The target is a nucleotidyltransferase family protein from Chlorobaculum, possibly a single domain of it. Its site brings together the N-terminal strand and helix, a strand near the C-terminus, and a short helix with its adjoining loop.

Target sequence: MEIPLDMLRTICKECSVRKLSIVGSIARGDEGPESDVDLLVEFKRQGSPLRQYMETKKRFEKLFHRKVDLIERSAMRNKRFEASVLQDEKVIYEA

The binder is a nanobody, numbered sequentially rather than by an antibody scheme. Starting sequence: QVQLVESGGGLVQAGGSLRLSCAASGSISSFGAVGWYRQAPGKQRELVAVILNSGLRLYADSVEGRSTISSDNAKNTVYLQLSSLKPEDTAVYYCNAGPSRSSFPSEDGGYWGQGTQVTVSS

In silico complex, binder last:
Amino acid sequence: MEIPLDMLRTICKECSVRKLSIVGSIARGDEGPESDVDLLVEFKRQGSPLRQYMETKKRFEKLFHRKVDLIERSAMRNKRFEASVLQDEKVIYEA
Amino acid sequence: QVQLVESGGGLVQAGGSLRLSCAASGSISSFGAVGWYRQAPGKQRELVAVILNSGLRLYADSVEGRSTISSDNAKNTVYLQLSSLKPEDTAVYYCNAGPSRSSFPSEDGGYWGQGTQVTVSS
């Protein structure tokens, strides 16, 4: 899978992303050609508006040409789920 | 300490091709990512391509369609194949590896090579 680096950076800047990571099957390298893209995001400001979240997700779906599951880092409240997500994390953007 | 050594640079005519190599003194699979930067005279250093240990590849627009990043874990080497070279591609090319399995290449961390000069004549 190949990603346009400049567009990735542009989306992150315009959507106020501080940190973006790939998680799940793509991070492990065991995805199929149609796998969803699981992203872990941290926005620069606490509590993104729903509109910003949905626009960010939509822009990444256009970039990756796949469905994106966008997980906010600040929204993870279950320690077991958080540990599972972080085990495979691969950072692809950090402001 | 991990050492990175770039090679494969040189003088080439416009339209030509080169393969750059970044050889590591340790296992490259233990890095989360390896990236190639370049710095042309009078310009800021720019990130041009990255390969993650998952096989995910990222390319800057300036080299999209004209470059392929790859790795050979048995040789502990990351390659950047450049084709359809233009005079604008003239630069010193550096590889960078983040210090941990989750690190992305950055100018303020990780391990750097000394660079290899690529010169493209018209």

All structures and binding effects described here are computed, and none is measured. At the outset, the nanobody's CDR2 residues Arg57 and Tyr59 pair backbone to backbone with the target's Met1, Ile3 and Leu5, while Phe104 of CDR3 rests on the target's Val91 and Ile92. Each variant swaps nanobody residues in the parent sequence, the best design so far, and is compared with it.

With Leu56Ile in CDR2, computed binding goes up. Leucine touches the target's Met1, Ile3 and Ile22; isoleucine keeps the last two, and the nanobody's Ser54 shifts from target Ala27 to Lys90. The contacts do not explain the gain, though β-branched residues generally suit extended backbones. The swap is kept.

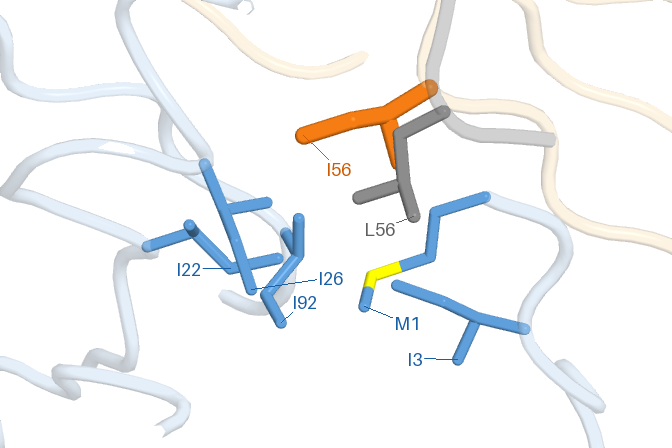
Leu56Ile near target Met1, Ile3 and Ile22, with the old side chain gray, the new orange and target residues blue. These views use one predicted model apiece and draw its polar contacts as dashes; a bond that most other predictions lack is treated as absent in the text.

Ser54Phe, also in CDR2, is predicted to be strongly deleterious. Serine lies against the target's Lys90, and with phenylalanine the model finds no reliable pose. A large ring may not fit here.

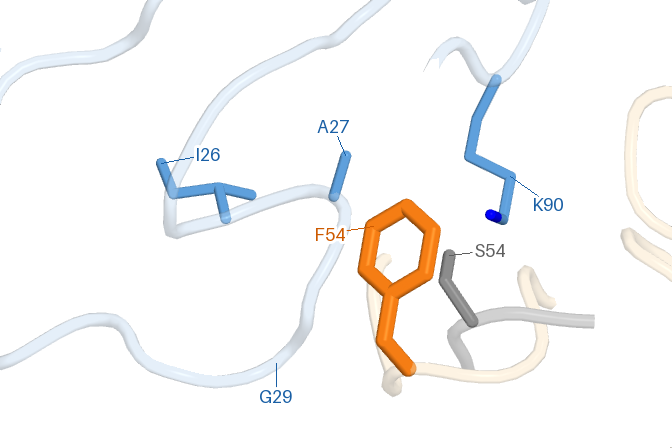
Ser54Phe beside target Ala27 and Lys90.

The variant combining Leu52Trp, Asn53Gly, Leu58Glu and Phe104Glu is far less likely to bind, by the model. In the parent, nanobody residues 52 and 53 meet the target's Lys90, Leu58 covers target Ile3 and Leu5, and Phe104 covers target Val91 and Ile92. No dependable complex emerges. Placing two carboxylates against nonpolar surfaces is plausibly costly, but no single swap can be blamed.

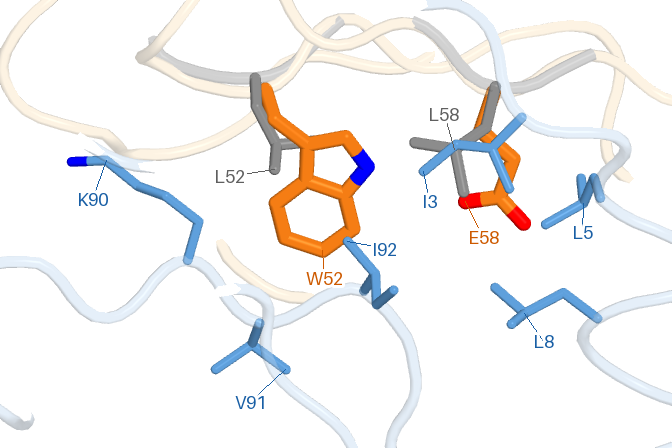
Leu58Glu and Leu52Trp overlaid on the earlier pose, near target Ile3, Leu5 and Lys90.

Leu58Tyr with Ser102Tyr sends computed binding sharply down. The leucine sits on the target's Ile3 and Leu5, while the CDR3 serine only grazes target Val91. The variant's placement is uncertain, and either ring could be crowding the interface.

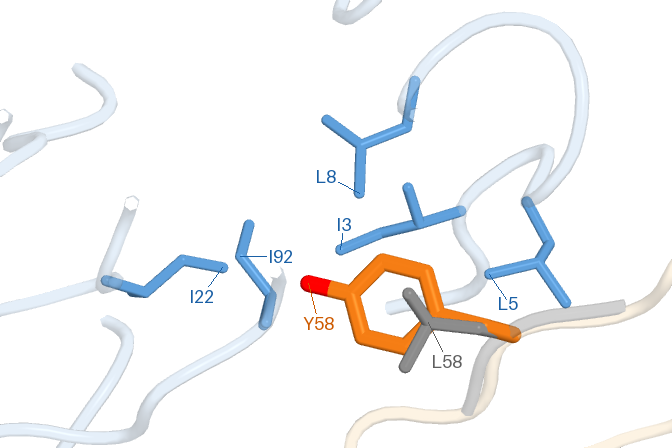
Leu58Tyr overlaid on the earlier pose, near target Ile3 and Leu5.

When CDR2 takes Leu52Arg, Ser54Arg, Gly55Pro and Tyr59Met together, the modelled interaction gets much weaker, with no settled pose. Both arginines replace residues touching the target's Lys90, inviting repulsion. Proline restricts the backbone near target Met1, and methionine removes the ring lying on target Glu2. Any of these could contribute.

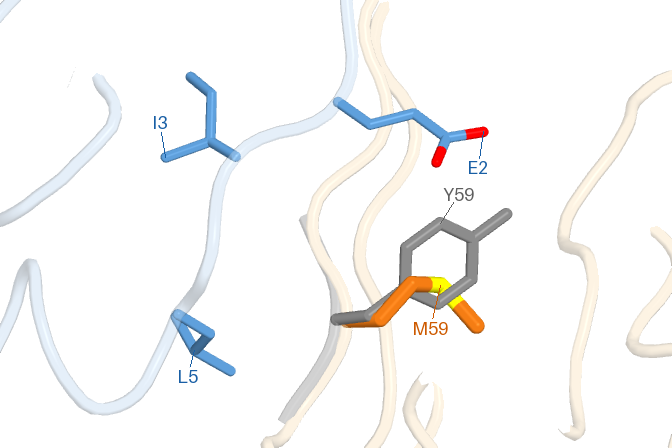
Tyr59Met overlaid on the earlier pose, near target Glu2, Ile3 and Leu5.

Gly55Arg is predicted to be beneficial. Glycine merely brushes the target's Met1, whereas arginine makes a backbone hydrogen bond with it, lies against target Gly29 and forms a salt bridge with target Glu31. The nanobody's Asn53 and Ser54 let go of target Lys90, and its Ile56 trades target Ile3 for Ile26. The added backbone and charge pairing apparently outweigh those losses, and this variant becomes the parent.

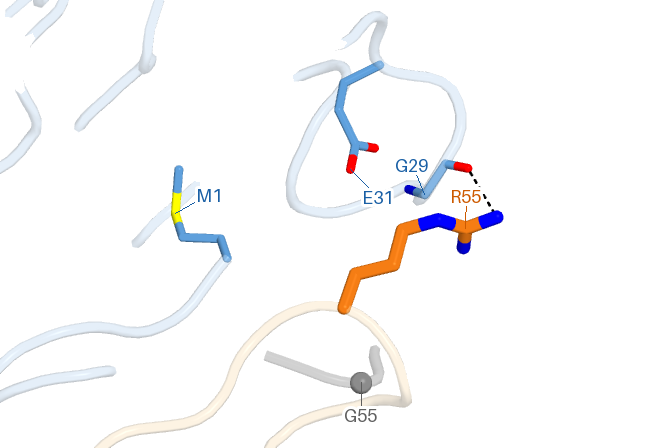
Gly55Arg with target Met1, Gly29 and Glu31.

Pairing Arg55Leu with Ser102Tyr makes computed binding go down steeply. Leucine preserves the contacts with the target's Met1 and Gly29 but cannot form the salt bridge to Glu31. Tyrosine only skims the target's Leu86, Gln87, Glu89 and Val91. The missing charge pair is a likely cause, although the tyrosine may share responsibility.

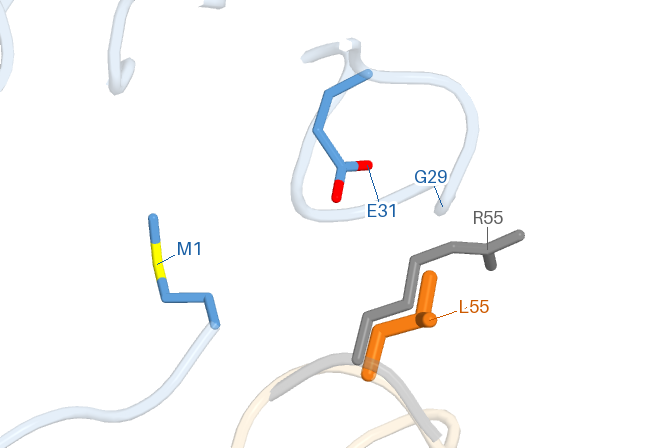
Arg55Leu with target Met1, Gly29 and Glu31.

Ser103Arg in CDR3 leaves the nanobody much less likely to bind, by the model. Serine has no lasting contact with the target, and the arginine variant cannot be placed with confidence, so the contacts offer no explanation.

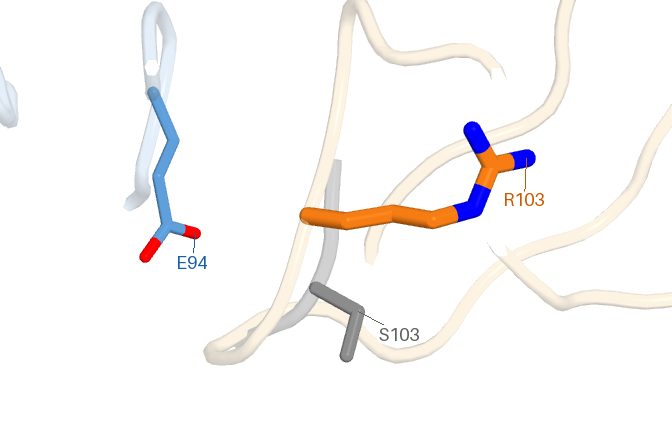
Ser103Arg near target Glu94.

Leu52Thr with Arg57Pro is predicted to be highly deleterious, and yields no trustworthy pose. Threonine shortens a side chain that now spans the target's Lys90 and Ile92. Proline lacks an amide hydrogen, so it may disrupt the backbone pairing of position 57 with target Met1 and Ile3.

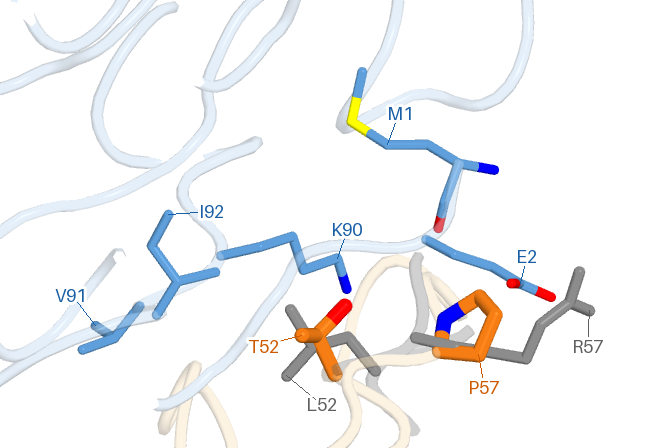
Arg57Pro and Leu52Thr overlaid on the earlier pose, near target Met1, Glu2, Lys90 and Ile92.

With Leu52Tyr and Arg57Leu, the modelled interaction gets stronger. Tyrosine stays on the target's Lys90, exchanges Ile92 for Val91, and hydrogen-bonds to that valine's backbone. Leucine retains the backbone pairing and lies against target Glu2, suggesting that position 57 needs no positive charge. The nanobody's Ser102 also gains a backbone bond to target Val91, and its Arg101 no longer sits near the like-charged target Lys90. Both swaps carry forward, their separate contributions unknown.

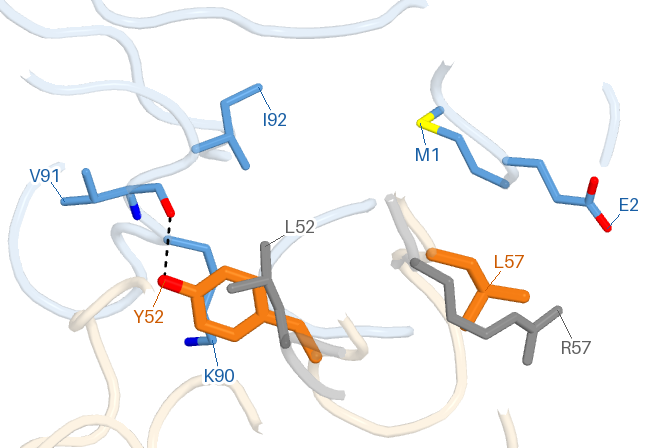
Arg57Leu and Leu52Tyr with target Glu2, Lys90 and Val91.

On this parent, Ser103Arg makes computed binding fall a long way. Where serine has no steady partner, arginine just grazes the target's Glu94 without forming a salt bridge, and the nanobody's Tyr52 picks up target Ile92. These small changes do not account for the drop.

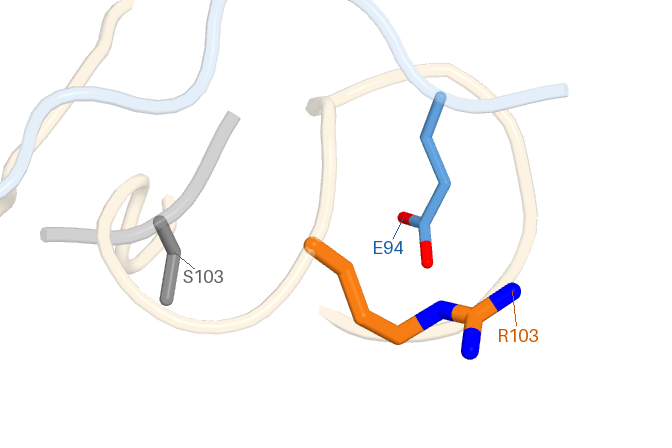
Ser103Arg near target Glu94, with the old binder overlaid on the new pose.

The variant carrying Tyr52Leu, Gly98Ala, Ser102Asn and Ser103Arg is more likely to bind, by the model. Leucine gives up the hydrogen bond to the target's Val91 and returns to target Lys90 and Ile92. In CDR3, residue 102 exchanges its backbone bond with target Val91 for one with Lys19, Arg103 forms a salt bridge with target Glu94, and Phe104 gains a backbone hydrogen bond to that glutamate. Ala98, like the glycine before it, has no steady target contact. Since Ser103Arg alone is unfavorable, its companions may reshape the loop so that the charges can pair. All four swaps enter the parent sequence.

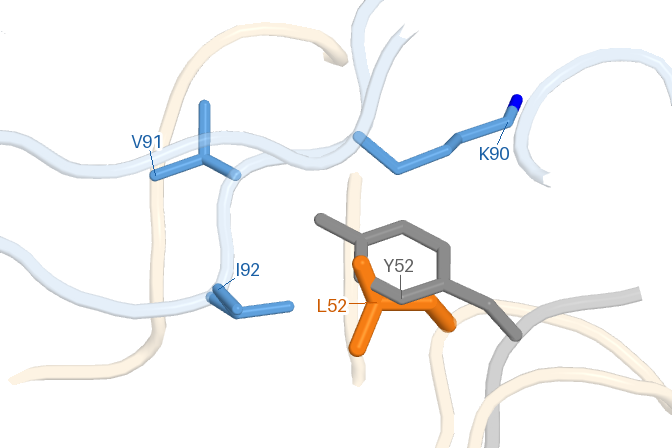
Tyr52Leu with target Lys90, Val91 and Ile92.

Arg55Lys, Tyr59Trp, Arg103Tyr and Phe104Lys together make the modelled interaction far weaker, and the pose becomes unreliable. The set alters the salt-bridge partner of the target's Glu31, removes that of Glu94, enlarges the ring on target Glu2, and puts a charge where phenylalanine covers target Val91 and Ile92. These possible costs cannot be separated.

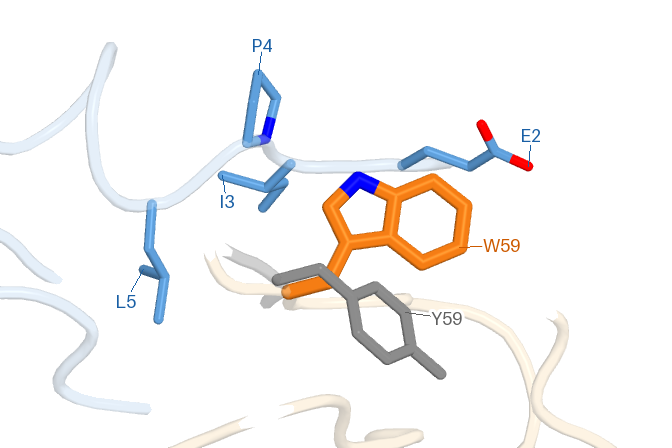
Tyr59Trp beside target Glu2, Ile3, Pro4 and Leu5.

Computed binding also goes far down with Leu58Asn, Tyr59Phe, Asn102Gly and Arg103Leu, for which no convincing complex appears. Polar asparagine replaces a leucine nestled among the target's Ile3, Leu5 and Ile92, and residue 59 loses its hydroxyl. Glycine may loosen the backbone that bonds to target Lys19, while Leu103 cannot pair charges with target Glu94.

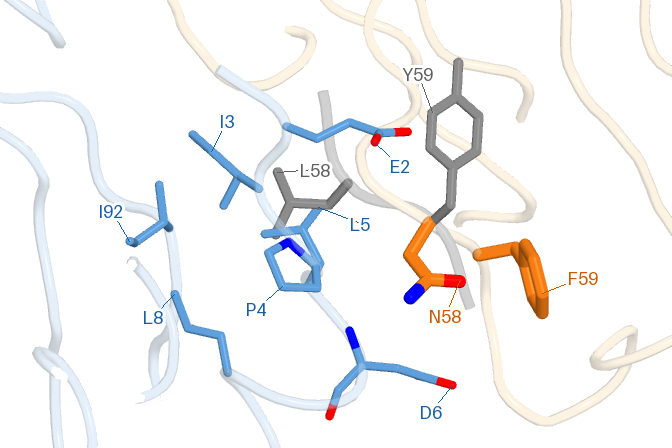
Leu58Asn and Tyr59Phe overlaid on the earlier pose, near target Glu2, Ile3, Leu5 and Ile92.

Leu52Asp is predicted to be severely deleterious, with no well-defined pose. Leucine contacts the target's Lys90 and Ile92. An acid might seem a good match for lysine, but this position appears to need nonpolar bulk, which leucine and tyrosine both supply.

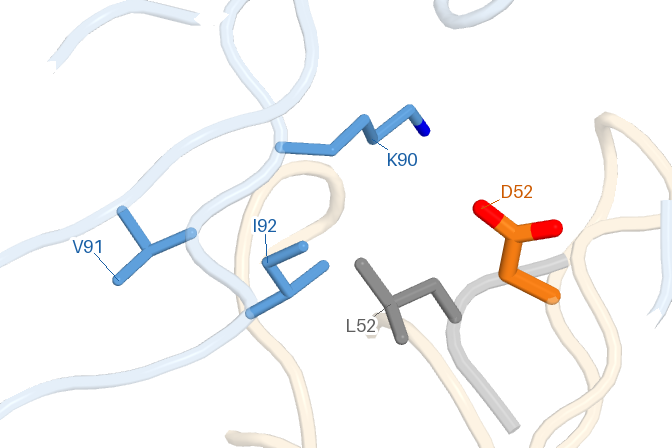
Leu52Asp near target Lys90, Val91 and Ile92.

With Phe104Met, the modelled interaction gets weaker. Phenylalanine covers the target's Val91, Ile92 and Glu94 and makes a backbone bond to Glu94; methionine keeps only Ile92. The nanobody's Leu52 and Leu58 also lose target Ile92, and its Asn102 loses target Lys19. The rigid ring therefore seems to organize the surrounding interface, and phenylalanine stays.

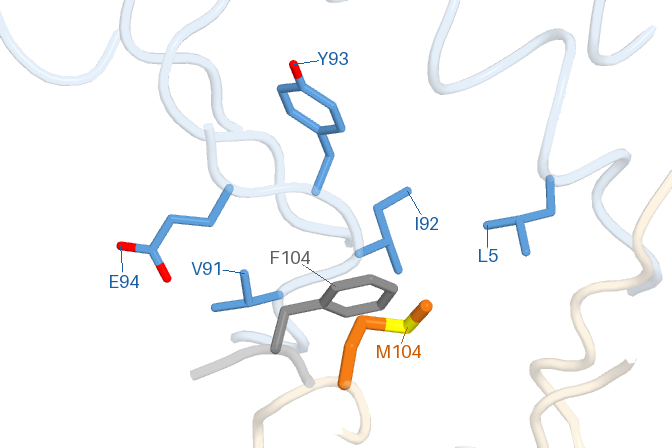
Phe104Met with target Val91, Ile92 and Glu94.

The best design overall carries Gly55Arg, Leu56Ile, Arg57Leu, Gly98Ala, Ser102Asn and Ser103Arg. Its predicted binding is far better than that of the start, and its interface is modelled with confidence.

Final sequence: QVQLVESGGGLVQAGGSLRLSCAASGSISSFGAVGWYRQAPGKQRELVAVILNSRILLYADSVEGRSTISSDNAKNTVYLQLSSLKPEDTAVYYCNAAPSRNRFPSEDGGYWGQGTQVTVSS

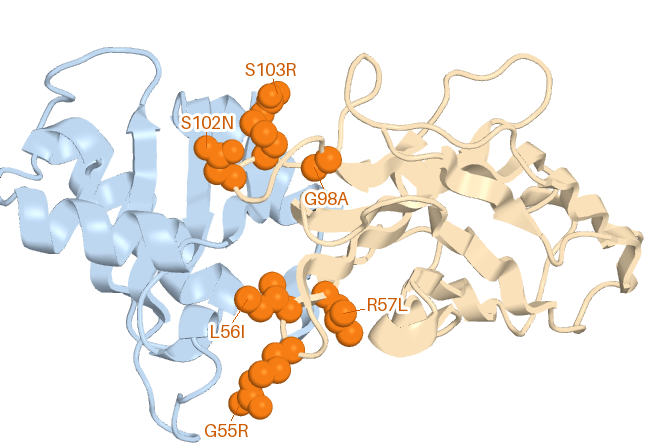
The final complex, with the target pale blue, the binder pale orange and side chains that differ from the start as orange spheres.

For this target, the predictions favor a CDR2 whose backbone at positions 55, 57 and 59 pairs with the target's Met1, Ile3 and Leu5. Around it they favor nonpolar side chains: Ile56 against target Ile22 and Lys90, and Leu52, Leu58 and an aromatic Phe104 converging on target Ile92. Arginines suit the acidic edges, with Arg55 reaching target Glu31 and Arg103 reaching target Glu94, though the latter is favored only in the design that also has Ala98 and Asn102.

The predictions argue against aspartate at binder position 52, a bulky ring at 54, methionine at 104 and arginine introduced alone at 103. More tentatively, because these appear only in combinations, they disfavor proline in the pairing strand, polar replacements for Leu58, charges at 104 and tyrosine at 102.